Designing a minibinder for a bacterial macro domain

How does a small protein hold on to a surface that is partly greasy and partly charged? Our target, a bacterial macro domain-containing protein, poses that problem at a site where strands and helices bring aromatic rings, acids and bases close together. A binder has to replace the water around these groups with something better. Nothing here has been made or tested in a laboratory, and every structure and binding effect is a prediction.

Here is the target: MSVTIVRGDVFLTRAQAVAVGLNAAGRMEVSPLFTALRDRYPVFVSEFHRRGRVGALTPGELWVWPDSQPWLVGMVVRETPQGATRLRYVEAVLHALLHNGDYTGIHSLAIAPLADEVEWPAVRDLIARYLASATLPVVVYDEYSPGTTADESLLDA

And here is the 65-residue binder we start from: FVYSFRVPDSPEEGAAHIEEQLREFEERRAERRAAGLSGPDAEAKAERDRAVYQRILEQYRRKFQ

Predicted complex (target, then binder):
């Protein structure tokens, strides 16, 4: 099994890369997760804003930002900062991740919650189903709990 | 530095998406040079970043030829 569901602070992961949900407008979202993203990775957030302003954030696209540790992966899954996470955009991002495989440069991935509490269970189940047969080790964070480490023993391969 | 992926509708679309990103990268690199904002370290990083685009493009072309 290549997918494990955990709780904790995704930014403390031992995975090579952290995936976060983004909106196509390139605007800040009101959440502890997005605040932590900005505080820890201000250059990434600055680029996110710039791309939103020029219309360069396409829903369904997977971004790879290898200039940080962990790497960051932007998953454009919402049209606006207050908009719903769309299952079709999540599916497109997951398909792009699997289709491009090793060419993405991603060898292990921690996925932050990509949606609010209402939408997240369906999105989480989609992620688990889509990635269940993949060889990529994936840790899905069921919530964002700042400062808490999770059991990521899947990554000990 | 950043690169992006999507599921292509055709081999041509897949390659074109990466080529567009490489073209924009080269334009920004050229602008930095013209503005005197390049140095040996910046150019070395730019060359490593360009190589990433080229590797992705080459693999994409092989996969869809």
């Amino acid at each position: 099994m290549s997918v494990t569901i955990v709780r904790g602070d995704v930014f403390l992961t031992r995975a090579q890369a952290v995936a976060v949900g983004l909106n196509a407008a390139g605007r800040m979202e009101v959440s502890p997760l997005f605040t932590a993203l900005r505080d820890r990775y201000p250059v990434f957030v600055s680029e996110f804003h710039r791309r939103g302003r020029v219309g360069a954030l396409t829903p369904g696209e997977l971004w790879v930002w290898p200039d940080s540790q962990p790497w960051l992966v932007g998953m454009v899954v919402r049209e606006t900062p207050q908009g719903a996470t769309r299952l079709r955009y999540v599916e497109a991002v997951l398909h792009a991740l699997l289709h491009n495989g090793d060419y993405t440069g991603i060898h292990s991935l921690a996925i932050a919650p990509l949606a609010d509490e209402v939408e997240w269970p369906a999105v989480r189940d989609l992620i688990a189903r889509y990635l269940a047969s993949a060889t990529l080790p994936v840790v899905v964070y069921d919530e964002y709990s700042p400062g808490t480490t999770a059991d990521e023993s899947l990554l000990d391969a | 530095f950043v690169y992006s992926f999507r599921v292509p509708d055709s081999p041509e679309e897949g390659a074109a998406h990466i080529e567009e990103q490489l073209r924009e990268f080269e334009e920004r690199r050229a602008e930095r040079r013209a503005a005197g904002l390049s140095g040996p370290d910046a150019e070395a990083k730019a060359e490593r970043d360009r190589a990433v685009y080229q590797r992705i493009l080459e693999q994409y072309r092989r996969k869809f030829q």

This starting design has no reliably predicted position on the target. Each candidate is built on the best design so far and compared with it, and replacements always refer to the binder.

We begin with S4A/F5Y/K45Y/F64S, a predicted loss. It removes a hydroxyl and adds one in the binder's first strand, while its second helix gives up a positive charge and a phenyl ring. Neither version docks convincingly, so contacts offer no explanation.

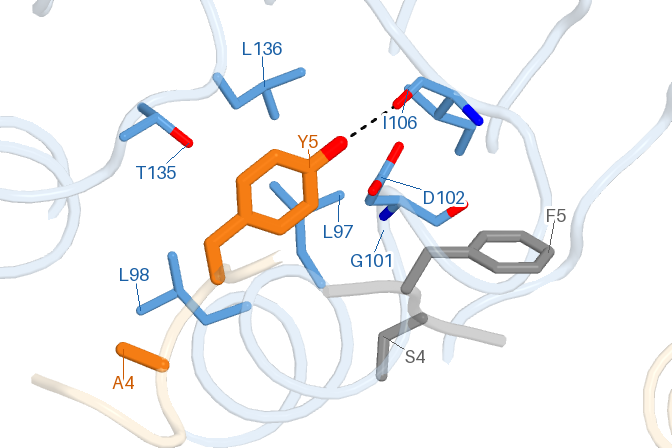
F5Y and S4A near target L97, L98 and D102, with the old binder laid onto the new pose; old side chains are gray, new ones orange and target residues blue. Each close-up shows one of several predicted models, with close polar atoms joined by dashes; the text follows the consensus of the predictions, so the two can differ.

I56D/F64V is computed to be unfavorable. In the second helix, one hydrophobic side chain becomes an acid and another shrinks. That could weaken the binder's own packing, but its placement remains too uncertain to say more.

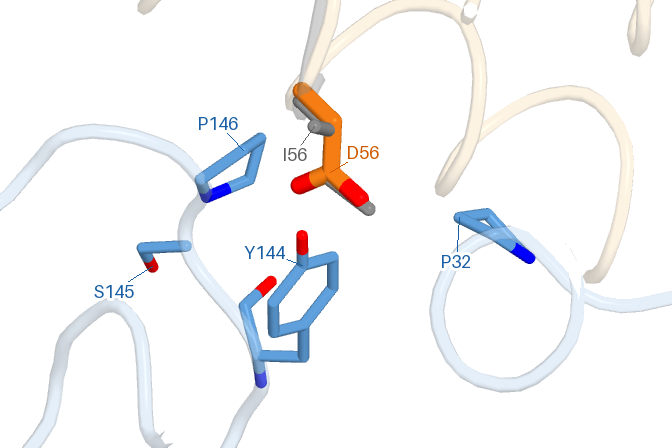
I56D with target P32, Y144 and P146, the old binder laid onto the new pose.

F1M/E24D/L57I/K63D leaves predicted binding about unchanged. It does give us an interface to examine. Binder M1 rests on target P66 and makes a backbone hydrogen bond to target D67, while binder D63 hydrogen-bonds to target Y103. The replacements at 24 and 57 make no lasting contact. With no clear advantage, we keep the starting design.

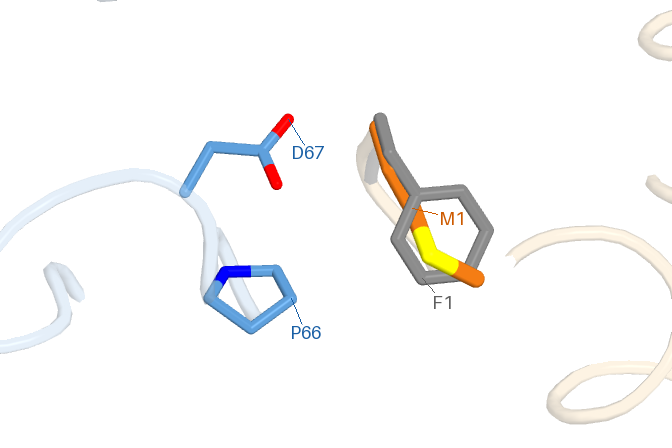
F1M with target P66 and D67.

With F1Y/F5Y/R6S/Y60L we get a predicted loss. Two rings near the N-terminus acquire hydroxyls, a loop loses its arginine, and the second helix loses a tyrosine. The binder still has no dependable docking position, and we cannot separate these effects.

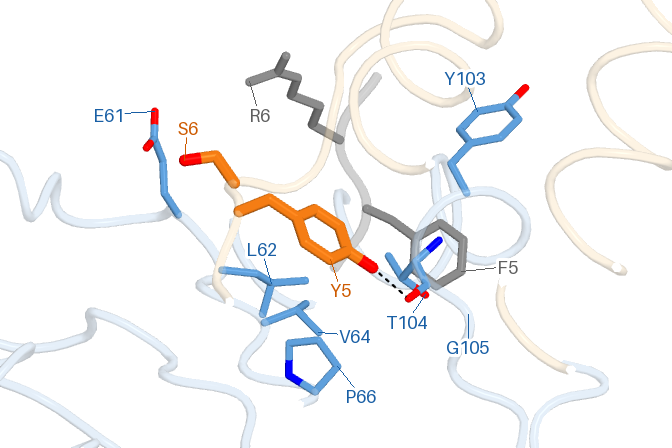
F5Y and R6S with target E61, L62, V64 and Y103, the old binder laid onto the new pose.

F1Q/S4A/Q59R/F64W is computed to be unfavorable as well. The N-terminus becomes more polar, the strand loses a hydroxyl, and the second helix takes on a charge and a larger ring. Again there are no trustworthy contacts to interpret.

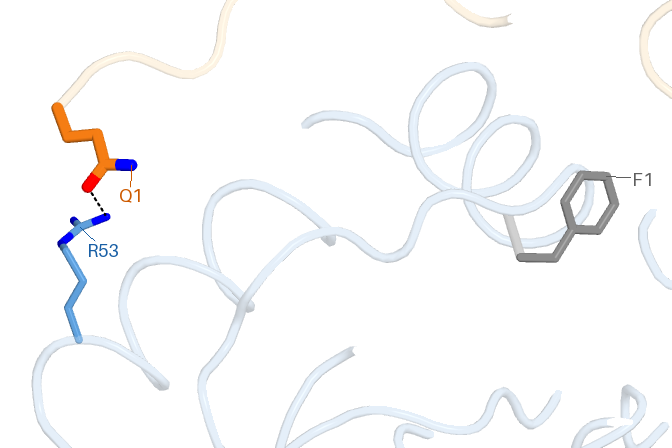
F1Q with target R53, the old binder laid onto the new pose.

Next comes E47D/K63D, a predicted gain. The binder now has a defined pose, in which its D63 packs against target Y103 and hydrogen-bonds to it. A short carboxylate is a natural acceptor for a tyrosine hydroxyl. Binder D47 stays clear of the target. Both candidates with K63D have docked, which points toward that replacement, although it never appears alone. We carry both replacements forward.

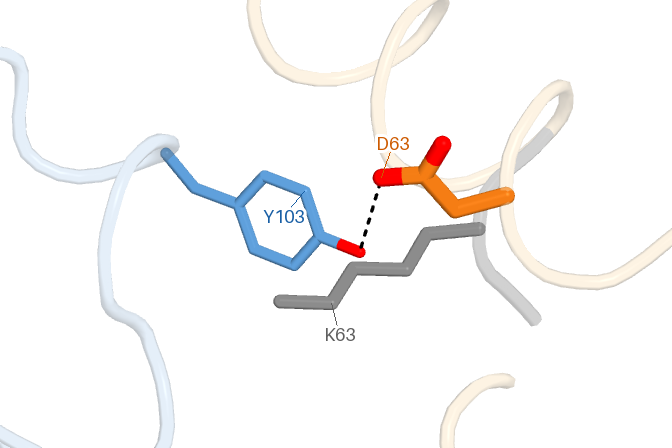
K63D with target Y103, the old binder laid onto the new pose.

F1M/L37R gives a predicted loss. Before the change, binder F1 lies on target P66, with a backbone hydrogen bond to target D67, and binder L37 sits in a loop without steady target contact. Afterward the whole pose becomes uncertain. Either replacement could be responsible.

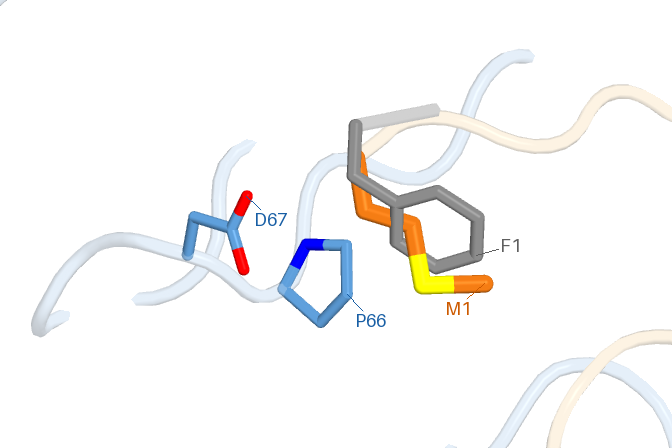
F1M with target P66 and D67.

The pair P8T/K45G is computed to be unfavorable. Binder P8, in the loop after the first strand, packs against target H99, whereas threonine only grazes it. Binder K45 forms a salt bridge with target D67, which glycine cannot supply. Glycine also tends to destabilize helices, so there are several plausible costs.

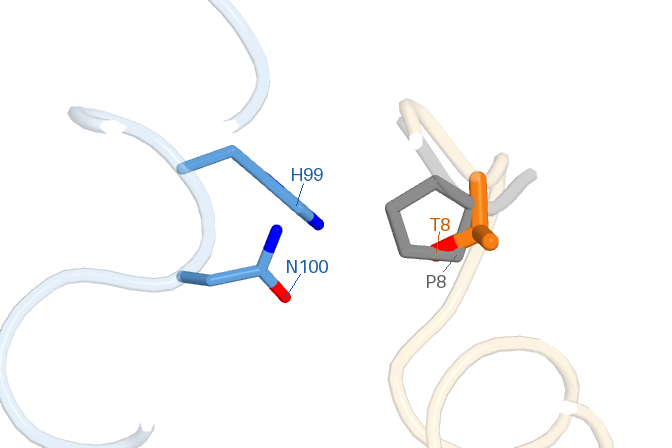
P8T with target H99 and N100.

P8F/E26D/D41E/A42V is computed to be favorable. Position 8 shifts its packing from target H99 to target N100, where a flat ring could lie against the amide. The other three positions are in the binder's helices and have no steady target contact before or after. Phenylalanine is the likeliest contributor, though indirect help from the others is possible. All four join the best design so far.

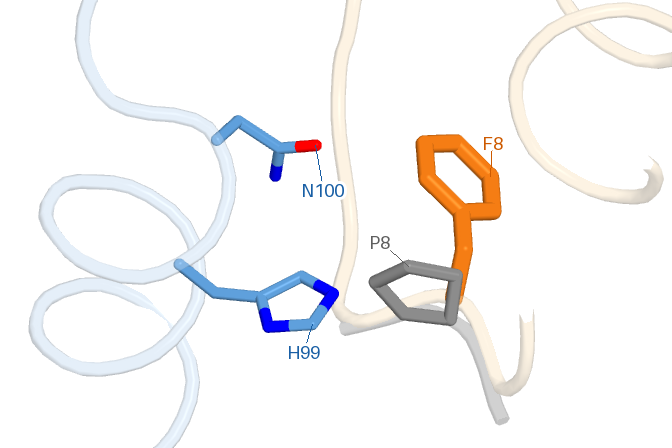
P8F with target H99 and N100.

For Y3R/F8H/D49N/Y60H, the result is a large predicted loss. Binder Y3 had paired its backbone with target V64, packed against V64, P66 and T104, and hydrogen-bonded to the T104 backbone. Binder F8 and Y60 had both engaged target N100, with Y60 also leaning on Y103. Now the docking is unreliable. Neutralizing binder D49 should ease repulsion from target D67, but any benefit is probably swamped by replacing three interface rings with more polar side chains.

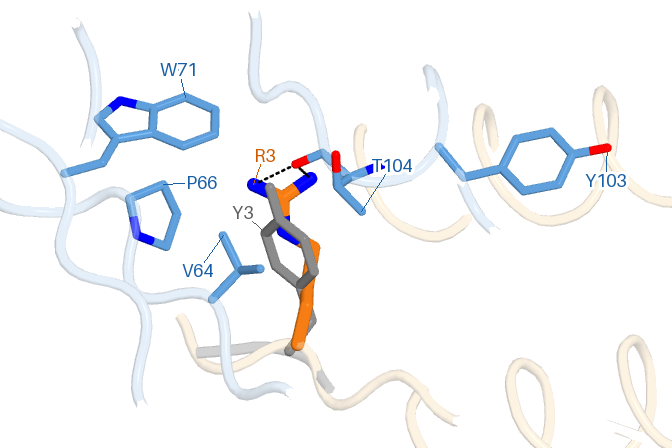
Y3R with target V64, P66, W71, Y103 and T104.

F1R/R28A also brings a large predicted loss. Arginine puts a charge where binder F1 had covered the nonpolar ring of target P66. In the first helix, alanine removes a positive charge that sat near target R50, which might seem helpful. Yet no convincing pose survives, and we cannot divide the cost between the two.

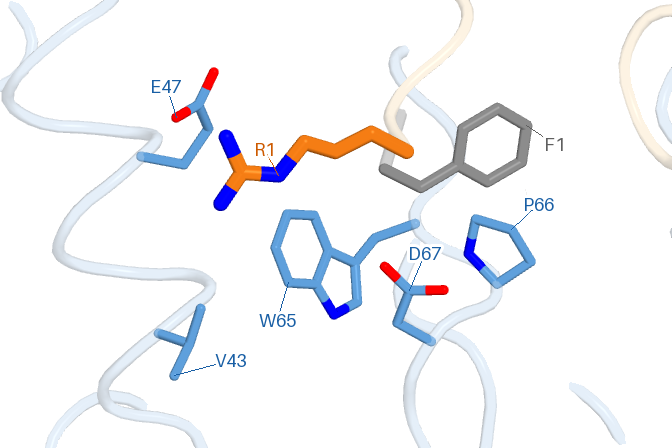
F1R with target E47, W65, P66 and D67.

Now take F1M alone: a predicted gain. Methionine keeps the packing on target P66 and the backbone hydrogen bond to target D67, and a salt bridge appears between binder R6 and target E61. Perhaps the flexible side chain lets the neighboring strand settle differently. This casts suspicion on L37R in the earlier pairing, though the background has changed since then. We keep M1.

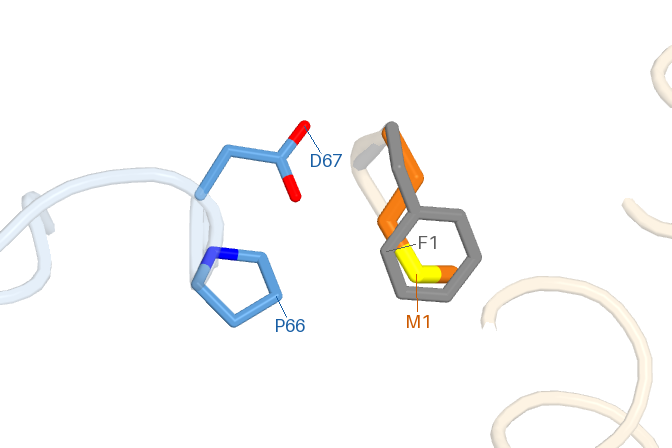
F1M with target P66 and D67.

F5M/F8L/R28E/Q59L is computed to be strongly unfavorable. Binder F5 had paired its backbone with target L62 and set its ring among L62, V64, N100, Y103 and T104. Binder F8 and Q59 had packed on target N100 and Y103, respectively. Binder R28, despite nearby target R50 and R51, had by now formed a salt bridge with target E47, which glutamate would turn into repulsion. With all four altered, the binder has no clear place on the target.

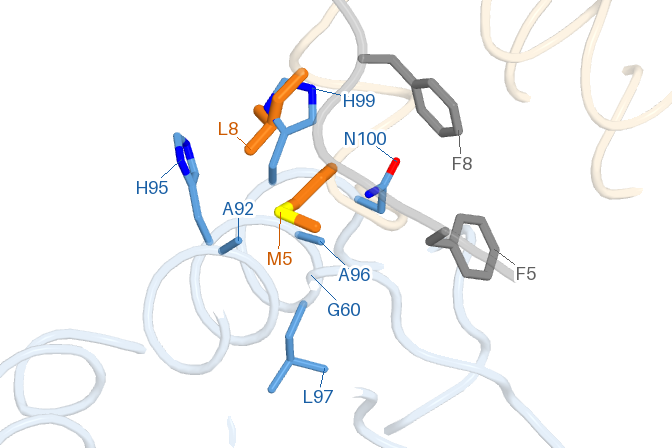
F5M and F8L with target H95, A96, H99 and N100, the variant laid onto the earlier design's pose.

V2I/F5P/R28K/Q59H produces a large predicted loss. Isoleucine enlarges the binder side chain lying on target W63 and W65, lysine preserves the charge facing target E47, and histidine changes the contact with target Y103. Proline is the chief suspect for the uncertain pose that follows. It removes the phenyl ring and has no backbone NH, making it a poor strand partner for target L62.

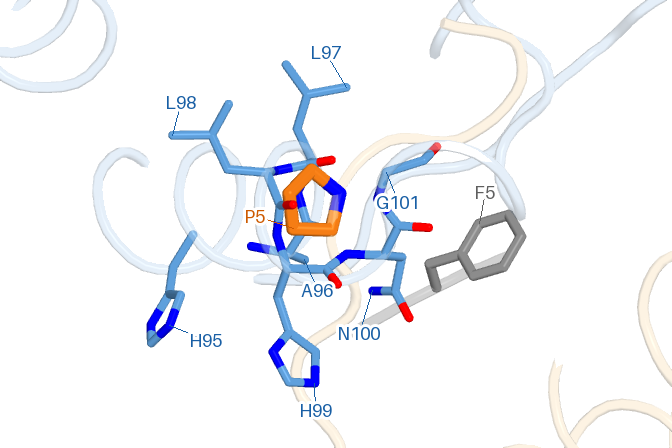
F5P with target A96, L97, H99 and N100, the variant laid onto the earlier design's pose.

The single replacement L57I is computed to be favorable. Neither side chain has steady contact with the target from this position in the second helix, although binder R6 now packs against target E61. An adjustment within the binder may be involved, but local contacts do not explain the gain. I57 stays.

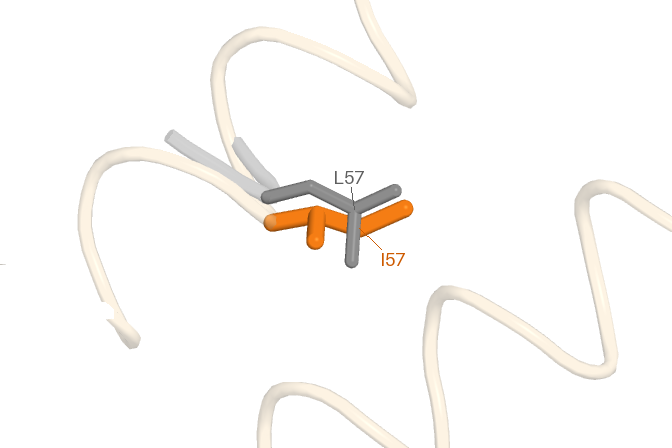
L57I, with no target residue close enough to be drawn.

V2W/D63S yields a predicted gain. Binder V2 at this point touches target R51 and W63. Tryptophan keeps those contacts and extends to target F44, E47 and W65, a patch of rings and long side chains well suited to a broad indole. Binder S63 retains the hydrogen bond to target Y103 without aspartate's packing, and binder Q59 adds a backbone hydrogen bond to that tyrosine. Binder Y3 and R6 give up their packing on target T104 and E61, respectively. The indole probably drives the gain, but the pair is tried, and kept, together.

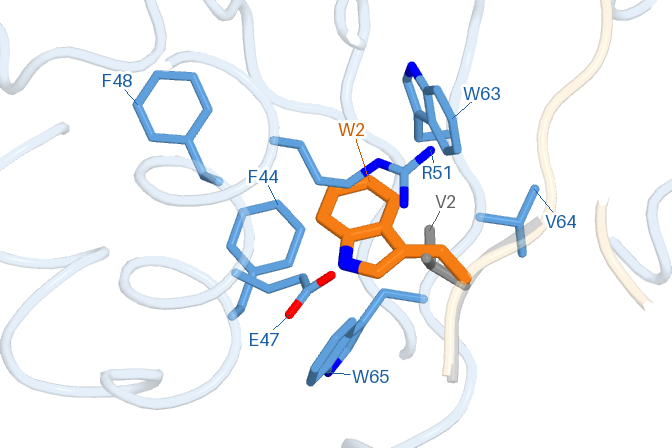
V2W with target F44, E47, R51, W63 and W65.

F8L/D49R is computed to be strongly unfavorable. Binder R49 does turn a repulsion into a salt bridge with target D67, but binder K45 loses its own bridge to that residue. Leucine at 8 keeps neither the packing on target N100 nor the backbone hydrogen bond to target H99 that F8 had. Binder M1 and V7 also come away from target P66 and H99, respectively. The new charge pair seems merely to displace an existing one while the packing loosens.

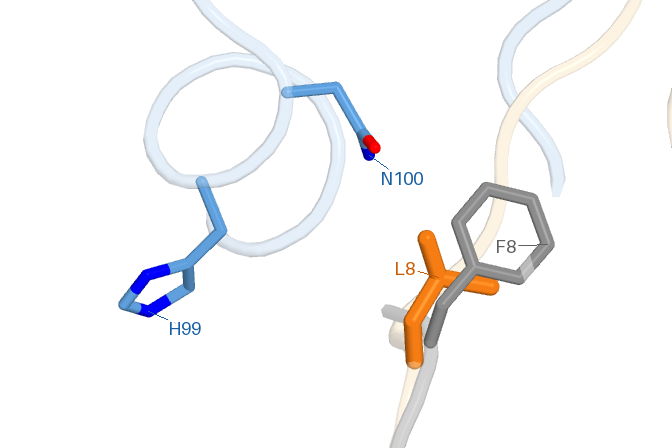
F8L with target H99 and N100.

The best design overall is therefore the one completed by V2W/D63S. Relative to the start it carries F1M/V2W/P8F/E26D/D41E/A42V/E47D/L57I/K63S, with a large predicted gain in binding and a confidently modelled interface.

Its sequence is: MWYSFRVFDSPEEGAAHIEEQLREFDERRAERRAAGLSGPEVEAKADRDRAVYQRIIEQYRRSFQ

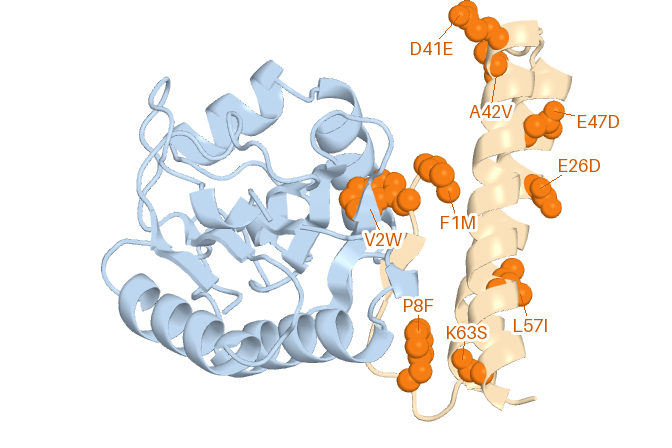
The whole final complex, with the target pale blue, the binder pale orange and side chains that differ from the start shown as orange spheres.

So what does this target want? The predictions favor an extended N-terminal segment whose positions 3 and 5 pair their backbones with target V64 and L62. Along it, they favor methionine at 1 against target P66, tryptophan at 2 by target F44, W63 and W65, tyrosine at 3 over target V64 and P66, and phenylalanine at 5 between the target's strand and helix. Arginine at 6 meets target E61, valine at 7 rests on target H95, A96 and H99, and phenylalanine at 8 covers target N100.

From the binder's helices, the modelled interface uses arginine at 28 and lysine at 45 opposite target E47 and D67. Glutamine at 59, tyrosine at 60 and a short hydrogen-bonding side chain at 63 gather around target Y103. Isoleucine is preferred at 57, for reasons the interface does not reveal.

The predictions argue against proline in the pairing strand, arginine at 1 or 3, giving up the rings at 5, 8 or 60, and removing the positive charges at 28 or 45. These warnings come from combined replacements, so each is tentative. Nor do they support repairing a nearby like charge at the expense of established contacts: the best design tolerates its R28 near target R50 and its D49 near target D67, with its strand pairing and aromatic packing intact.